The target is a bacteriocin immunity protein from Loigolactobacillus, a kind of protein that protects bacteria from their own antimicrobial peptides. Its site is a largely helical surface that mixes hydrophobic side chains with polar and charged ones.

Target sequence: MKWYAGGTERGKQAVELLTELINHLNNDNELPLKQLLFQFHQEIAAQSQSIPYILSRMNVAVAKVMRENKIVVDADNEARLKSLMALVEIKWGY

The starting design was an 89-residue minibinder: NREFREFLEKVIEILDNFDFENIEKSLDKLFVAVDEIQLLFVYGGLNDDEIAENVEEIADKIFQIAGAKDKEEAKKIWEELYKFAKSLL

The predicted pose of the binder on its target:
């Protein structure tokens, strides 16, 4: 059963923010985060599941990979990541 | 840990008021609660491995509710999540 509908506009915003962040994660120690975000970029673009669900799963995985690998990003990427992670709080379908 | 206890209390409150006739609305509240504590892991001072593992287990069960095939399966997972969250409080 599918609990969620809509979210195509927020999916486009997520893909844009993911693309921008991925292209700016270029330090070797950031590679696990970059690879994770690329996987979610592909999942969102495929629209295989509801966008809010994918985004919530992404935020959990991001926090985990950054903690486990001790990843700290620069100020520009911090702002990008905050914008990306905040998308989950936006109501979908309006 | 105060932040984790606050997270647990919020999750339990949402589960106590869980609306199986409007699962999407209840799940949205849970997603927001999970997001708030994830921000503490990313930007705050929260770096305890045991707390992180417990938050991951809670989030995993929330995602299982979101993927449930029907209300009966969702309620079964809700019961498991409720018991787990209570056990950590």
């Amino acid at each position: 059963m599918k609990w969620y509908a809509g979210g195509t506009e927020r999916g486009k915003q997520a893909v844009e923010l993911l693309t921008e962040l991925i292209n700016h994660l270029n330090n070797d120690n950031e590679l696990p985060l970059k690879q994770l975000l690329f996987q979610f970029h592909q999942e969102i673009a495929a629209q295989s599941q509801s966008i809010p669900y994918i985004l919530s799963r992404m935020n959990v995985a991001v926090a985990k990979v950054m903690r486990e690998n001790k990843i700290v990003v620069d100020a520009d990427n911090e702002a990008r990541l905050k914008s990306l992670m905040a998308l989950v709080e936006i109501k979908w379908g309006y | 840990n105060r932040e984790f206890r606050e997270f647990l209390e919020k999750v339990i409150e949402i589960l106590d008021n869980f609306d199986f006739e409007n699962i999407e609305k209840s799940l949205d509240k849970l997603f927001v609660a999970v997001d708030e504590i994830q921000l503490l892991f990313v930007y705050g001072g929260l770096n305890d491995d045991e707390i992180a593992e417990n938050v991951e287990e809670i989030a995993d069960k929330i995602f299982q509710i979101a993927g449930a095939k029907d209300k009966e399966e969702a309620k079964k997972i809700w019961e498991e999540l409720y018991k787990f969250a209570k056990s950590l409080l």

Nothing here was measured; every structure and outcome is a computed prediction. Each round made substitutions in the working design, the best binder up to that point.

## Round 1: Tyr43His/Ala59Lys

Had the binder taken on Tyr43His/Ala59Lys, the predicted result would have been a large loss of binding. Tyr43, on binder helix 2, had rested against target Glu78 and Lys82, while Ala59, on helix 3, grazed target Val60. A smaller ring or a charge beside valine could have been responsible, but the variant could not be placed reliably, leaving its contacts unknown.

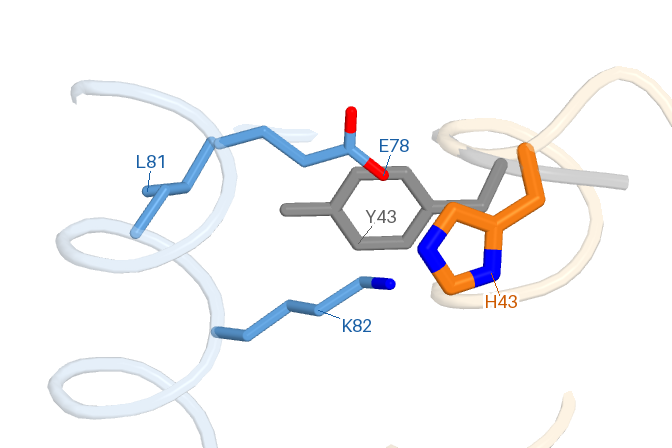
Tyr43His overlaid on the earlier pose near target Glu78, Leu81 and Lys82, with the old side chain gray, the new orange and target residues blue. In every panel, a dashed line is a polar contact in that particular model; a bond that most other predictions lack is treated as absent in the text.

## Round 2: Phe31Glu

In the model, Phe31Glu rendered the binder far less sticky toward the target. This helix 2 ring had nestled against target Pro52, Tyr53 and Ser56. No dependable binding arrangement emerged for glutamate, whose charge probably suited that ring-lined patch poorly.

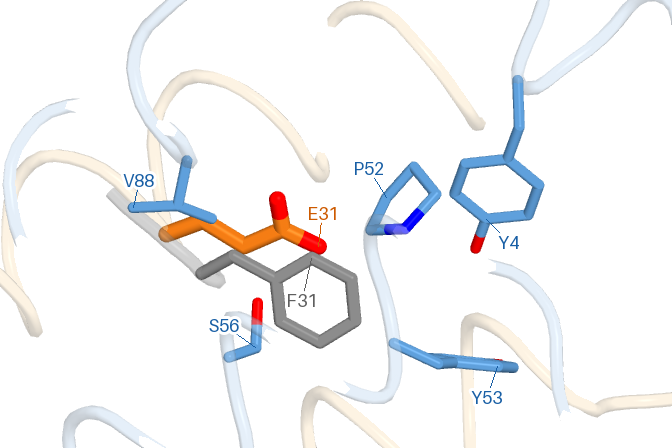
Phe31Glu beside target Pro52, Tyr53 and Ser56.

## Round 3: Val32Lys/Gln38Asn

Val32Lys/Gln38Asn was flagged for a predicted affinity loss. On binder helix 2, Val32 had skimmed target Glu89, and Gln38 had lain against target Val60 and Ala63. Asparagine, one carbon shorter, may have fallen short of them, though the variant's placement was uncertain.

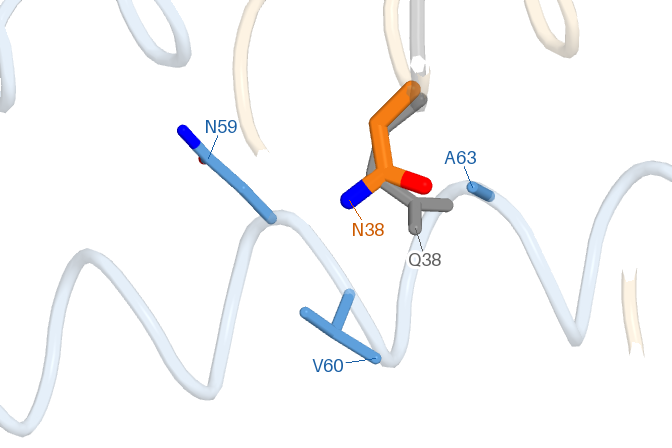
Gln38Asn with target Asn59, Val60 and Ala63.

## Round 4: Phe31Trp

The Phe31Trp variant was predicted to bind far less tightly than the working design. Its contacts were unresolved, but aromatic character was apparently not enough: the double ring may have been too bulky beside target Pro52, Tyr53 and Ser56.

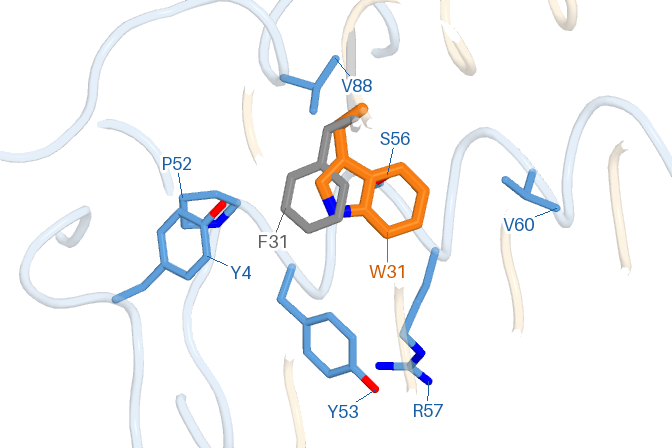
Phe31Trp overlaid on the earlier pose, near target Pro52, Tyr53 and Ser56.

## Round 5: Leu27Val/Leu39Arg

Had the binder adopted Leu27Val/Leu39Arg, weaker binding would have been expected. These helix 2 leucines had met target Tyr4 and Met85, respectively. Shortening one and charging the other plausibly cost hydrophobic contact, although no trustworthy complex was available to show it.

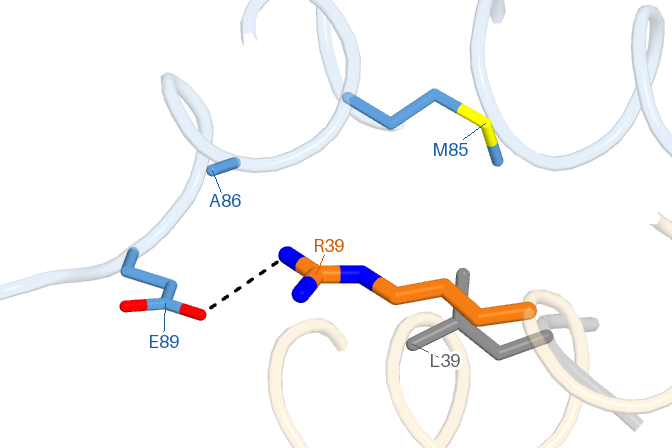
Leu39Arg near target Met85, Ala86 and Glu89.

## Round 6: Leu27Lys/Leu39His

Leu27Lys/Leu39His left the modelled binder less sticky. More polar side chains replaced the same leucines, perhaps making poorer partners for target Tyr4 and Met85. The new contacts were unclear, and neither substitution could be blamed alone.

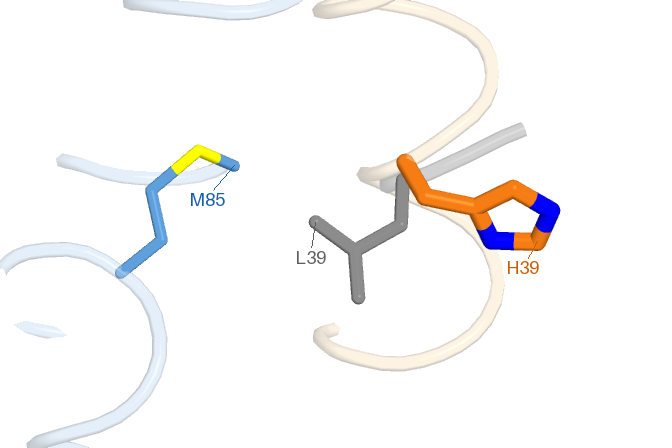
Leu39His overlaid on the earlier pose beside target Met85.

## Round 7: Ile23Tyr/Asp49Trp

The computation flagged Ile23Tyr/Asp49Trp for lower affinity. Binder Ile23, on helix 2, had touched target Trp3, and Asp49, on helix 3, had formed a salt bridge with target Arg67. Tryptophan cannot make that charge pair, which may have mattered, but the variant found no convincing fit.

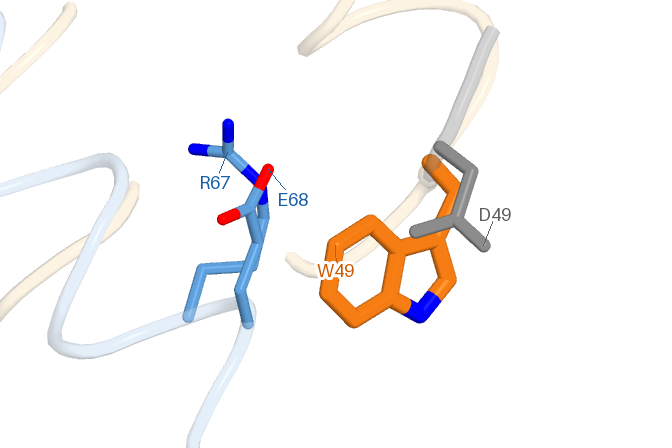
Asp49Trp with target Arg67 and Glu68.

## Round 8: Leu27Ala/Asp35Pro

With Leu27Ala/Asp35Pro, the expected result was a loss of binding. Binder Asp35 had hydrogen-bonded to target Asn59 and leaned on target Val88. The new geometry was uncertain, but proline probably removed that bond and strained helix 2, while alanine offered target Tyr4 less surface.

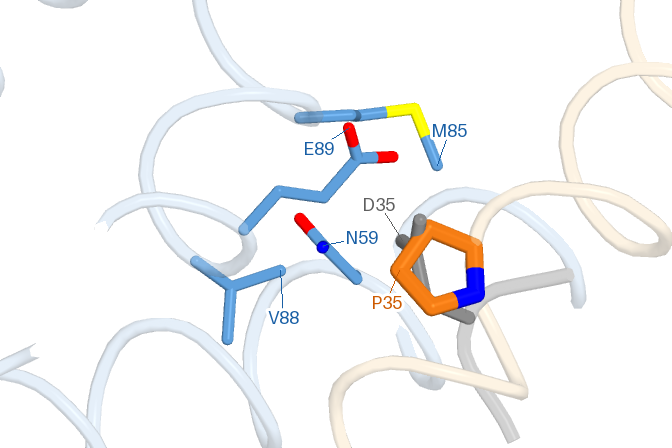
Asp35Pro among target Asn59, Met85, Val88 and Glu89.

## Round 9: Ile23Lys

Ile23Lys made the binder neither appreciably more nor less sticky in the prediction, and was not kept. Lysine gave up isoleucine's contact with target Trp3 and found no lasting partner, suggesting that this contact contributed little.

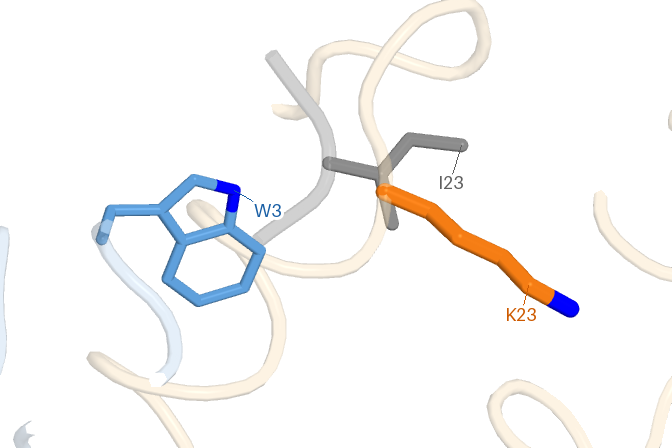
Ile23Lys beside target Trp3.

## Round 10: Ile65Arg

Ile65Arg drew a flag for reduced predicted affinity. Binder Ile65, on helix 3, had hydrogen-bonded to target Trp3 through its backbone, which arginine could in principle also do. With no reliable placement for the variant, the contacts did not explain the loss.

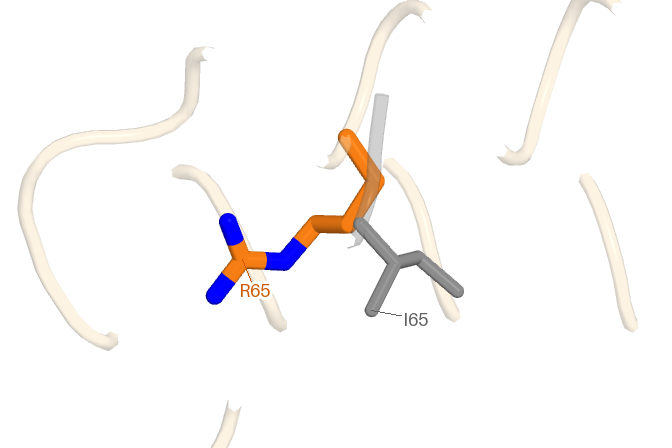
Ile65Arg, with no target residue near enough to be drawn.

## Round 11: Phe31Trp/Phe63Tyr

The Phe31Trp/Phe63Tyr variant was computed to bind far less tightly than the working design. Binder Phe63, on helix 3, had covered target Tyr53, Ser56, Arg57 and Val60; the new contacts were unresolved. Since Phe31Trp alone had caused a large drop, little could be concluded about Tyr63.

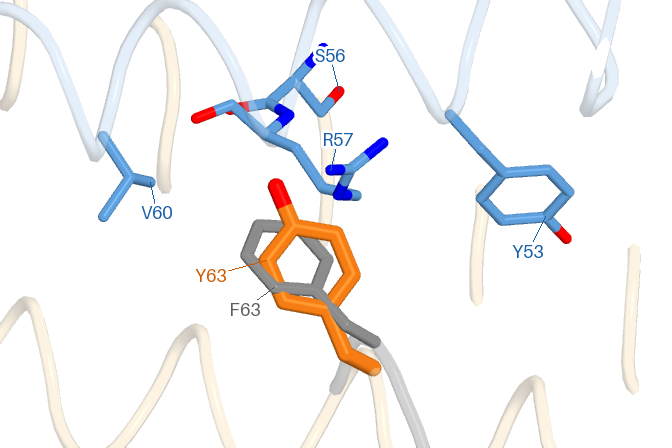
Phe63Tyr with target Tyr53, Ser56, Arg57 and Val60.

## Round 12: Ala66Thr/Gly67Leu

Had the binder carried Ala66Thr/Gly67Leu, predicted binding would have fallen. On helix 3, Ala66 had touched target Tyr53 and made a backbone hydrogen bond to target Trp3, while Gly67 had no consistent partner. Larger side chains may have crowded this corner, though their positions remained uncertain.

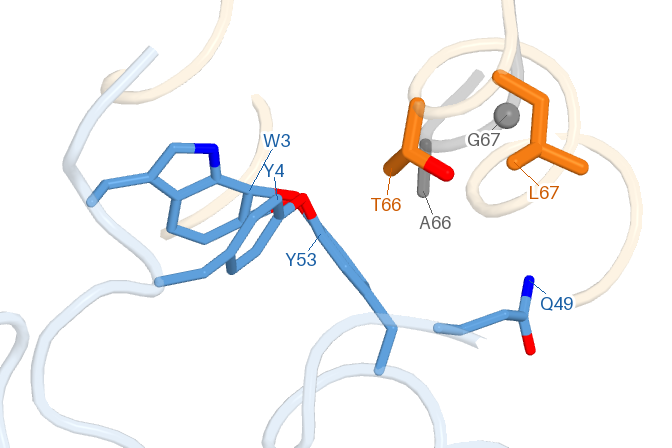
Ala66Thr/Gly67Leu near target Trp3, Tyr4, Gln49 and Tyr53.

## Round 13: Leu39Phe/Phe63Ala

As modelled, Leu39Phe/Phe63Ala made the binder less sticky, so the starting sequence remained the working design. Alanine removed the ring spanning target Tyr53, Ser56, Arg57 and Val60, and phenylalanine added bulk where leucine had met target Met85. Either could have hurt, and no clear complex emerged.

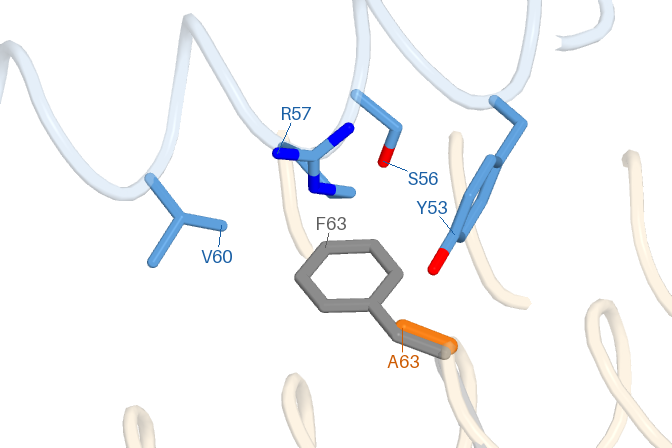
Phe63Ala overlaid on the earlier pose with target Tyr53, Ser56, Arg57 and Val60.

## Round 14: Phe31Tyr/Gly67Glu

Phe31Tyr/Gly67Glu was flagged for a large predicted affinity gain, and both substitutions were carried forward. Binder Tyr31 kept the contacts with target Pro52, Tyr53 and Ser56, consistent with a patch sized for one ring. Unlike glycine, Glu67 lay against target Tyr53 and hydrogen-bonded to it, as suits a carboxylate beside a tyrosine hydroxyl. This may have helped, but neither substitution was tested alone. Elsewhere, binder Glu56 lost its salt bridge with target Arg67.

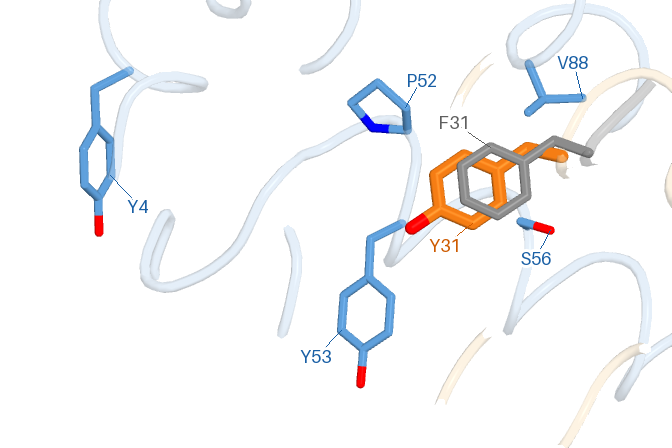
Phe31Tyr beside target Pro52, Tyr53 and Ser56.

## Round 15: Asp35Asn

The Asp35Asn variant was predicted to bind more tightly than the working design, and replaced it. Aspartate had held a negative charge close to target Glu89. Neutral asparagine kept the contacts with target Asn59 and Val88, and added hydrogen bonds to target Glu89 and the backbone of target Met85. Exchanging repulsion for a hydrogen-bond donor likely explained the gain. The salt bridge from binder Glu56 to target Arg67 also returned.

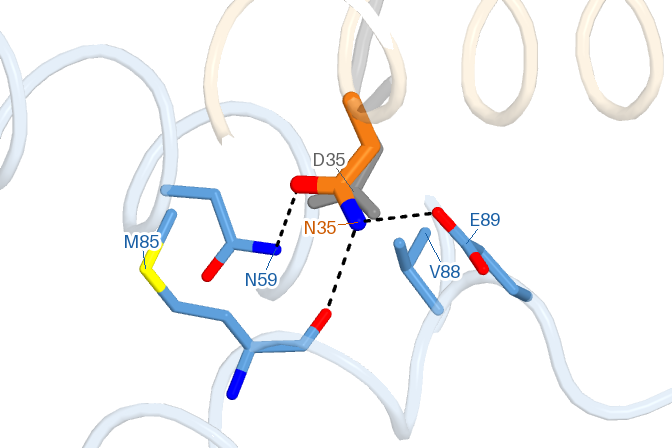
Asp35Asn among target Asn59, Met85, Val88 and Glu89.

## Round 16: Asp28Phe

Adding Asp28Phe gave essentially no change in computed binding, and it was set aside. Binder Asp28, on helix 2, had only brushed target Pro52, whereas phenylalanine settled against target Lys91 and Tyr94. The contacts did not reveal why this brought no benefit.

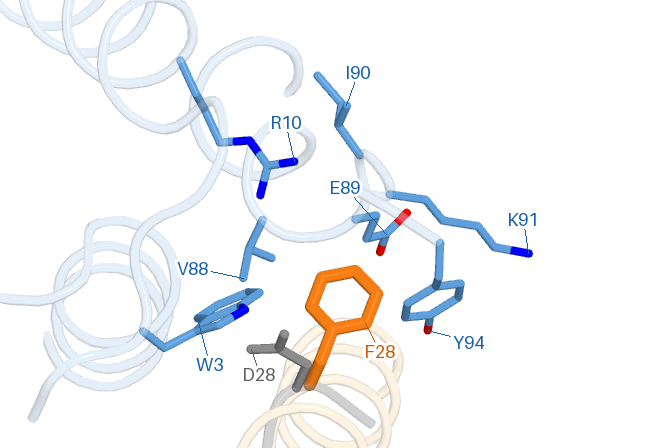
Asp28Phe near target residues including Lys91 and Tyr94.

## Round 17: Tyr43Phe/Phe63Trp

In the model, Tyr43Phe/Phe63Trp rendered the binder stickier, and both were kept. Binder Phe43 gave up tyrosine's hydrogen bonds to the target backbone at Glu78 and Lys82, but still touched those residues and target Leu81, and now reached target Met85. Binder Trp63 preserved the old ring's contacts and added a hydrogen bond to target Ser56, which phenylalanine's ring could not offer. Together they apparently outweighed the loss of binder Asp49's salt bridge to target Arg67 and binder Ala59's contact with target Val60.

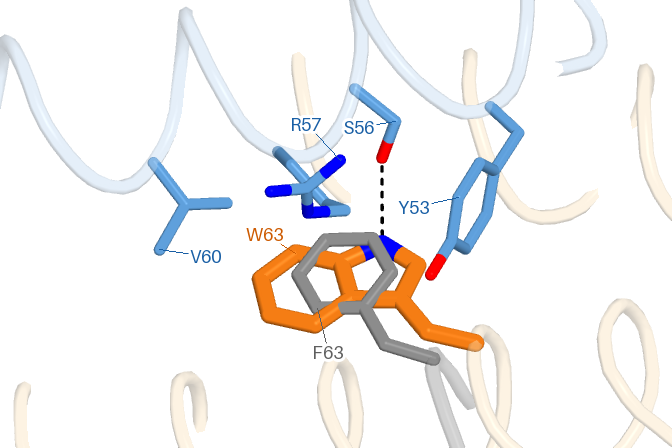
Phe63Trp with target Tyr53, Ser56, Arg57 and Val60.

## What the predictions favored

The best design carried Phe31Tyr/Asp35Asn/Tyr43Phe/Phe63Trp/Gly67Glu and was predicted to bind far better than the start: NREFREFLEKVIEILDNFDFENIEKSLDKLYVAVNEIQLLFVFGGLNDDEIAENVEEIADKIWQIAEAKDKEEAKKIWEELYKFAKSLL

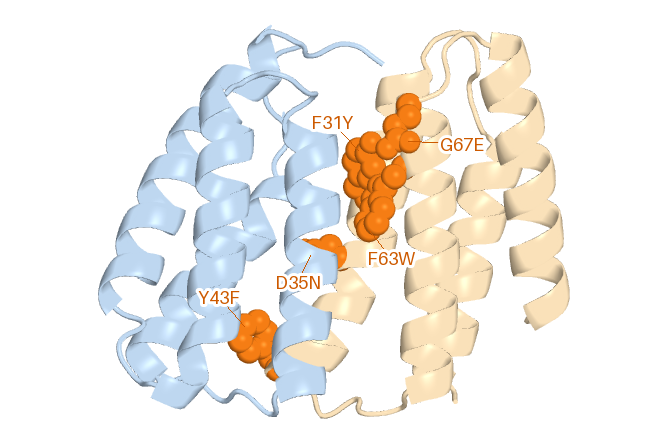
The final complex, with the target pale blue, the binder pale orange and side chains that differ from the start as orange spheres.

The predictions favored a binder that surrounded target Tyr53 with a single aromatic ring at position 31, tryptophan at 63 and a hydrogen-bonding glutamate at 67. Around target Met85, they favored hydrophobic binder residues, Leu39, Val42 and Phe43, with neutral Asn35 facing target Glu89. Binder Gln38 against target Val60 and Ala63, and binder Glu56 paired with target Lys64 and Arg67, supported these patches. Of the retained substitutions, only Asp35Asn was tested alone.

The clearest things to avoid were glutamate or tryptophan at binder position 31, a negative charge at 35 and arginine at 65. Paired substitutions also argued, less directly, against proline at 35, replacing the leucines at 27 and 39, or removing the ring at 63.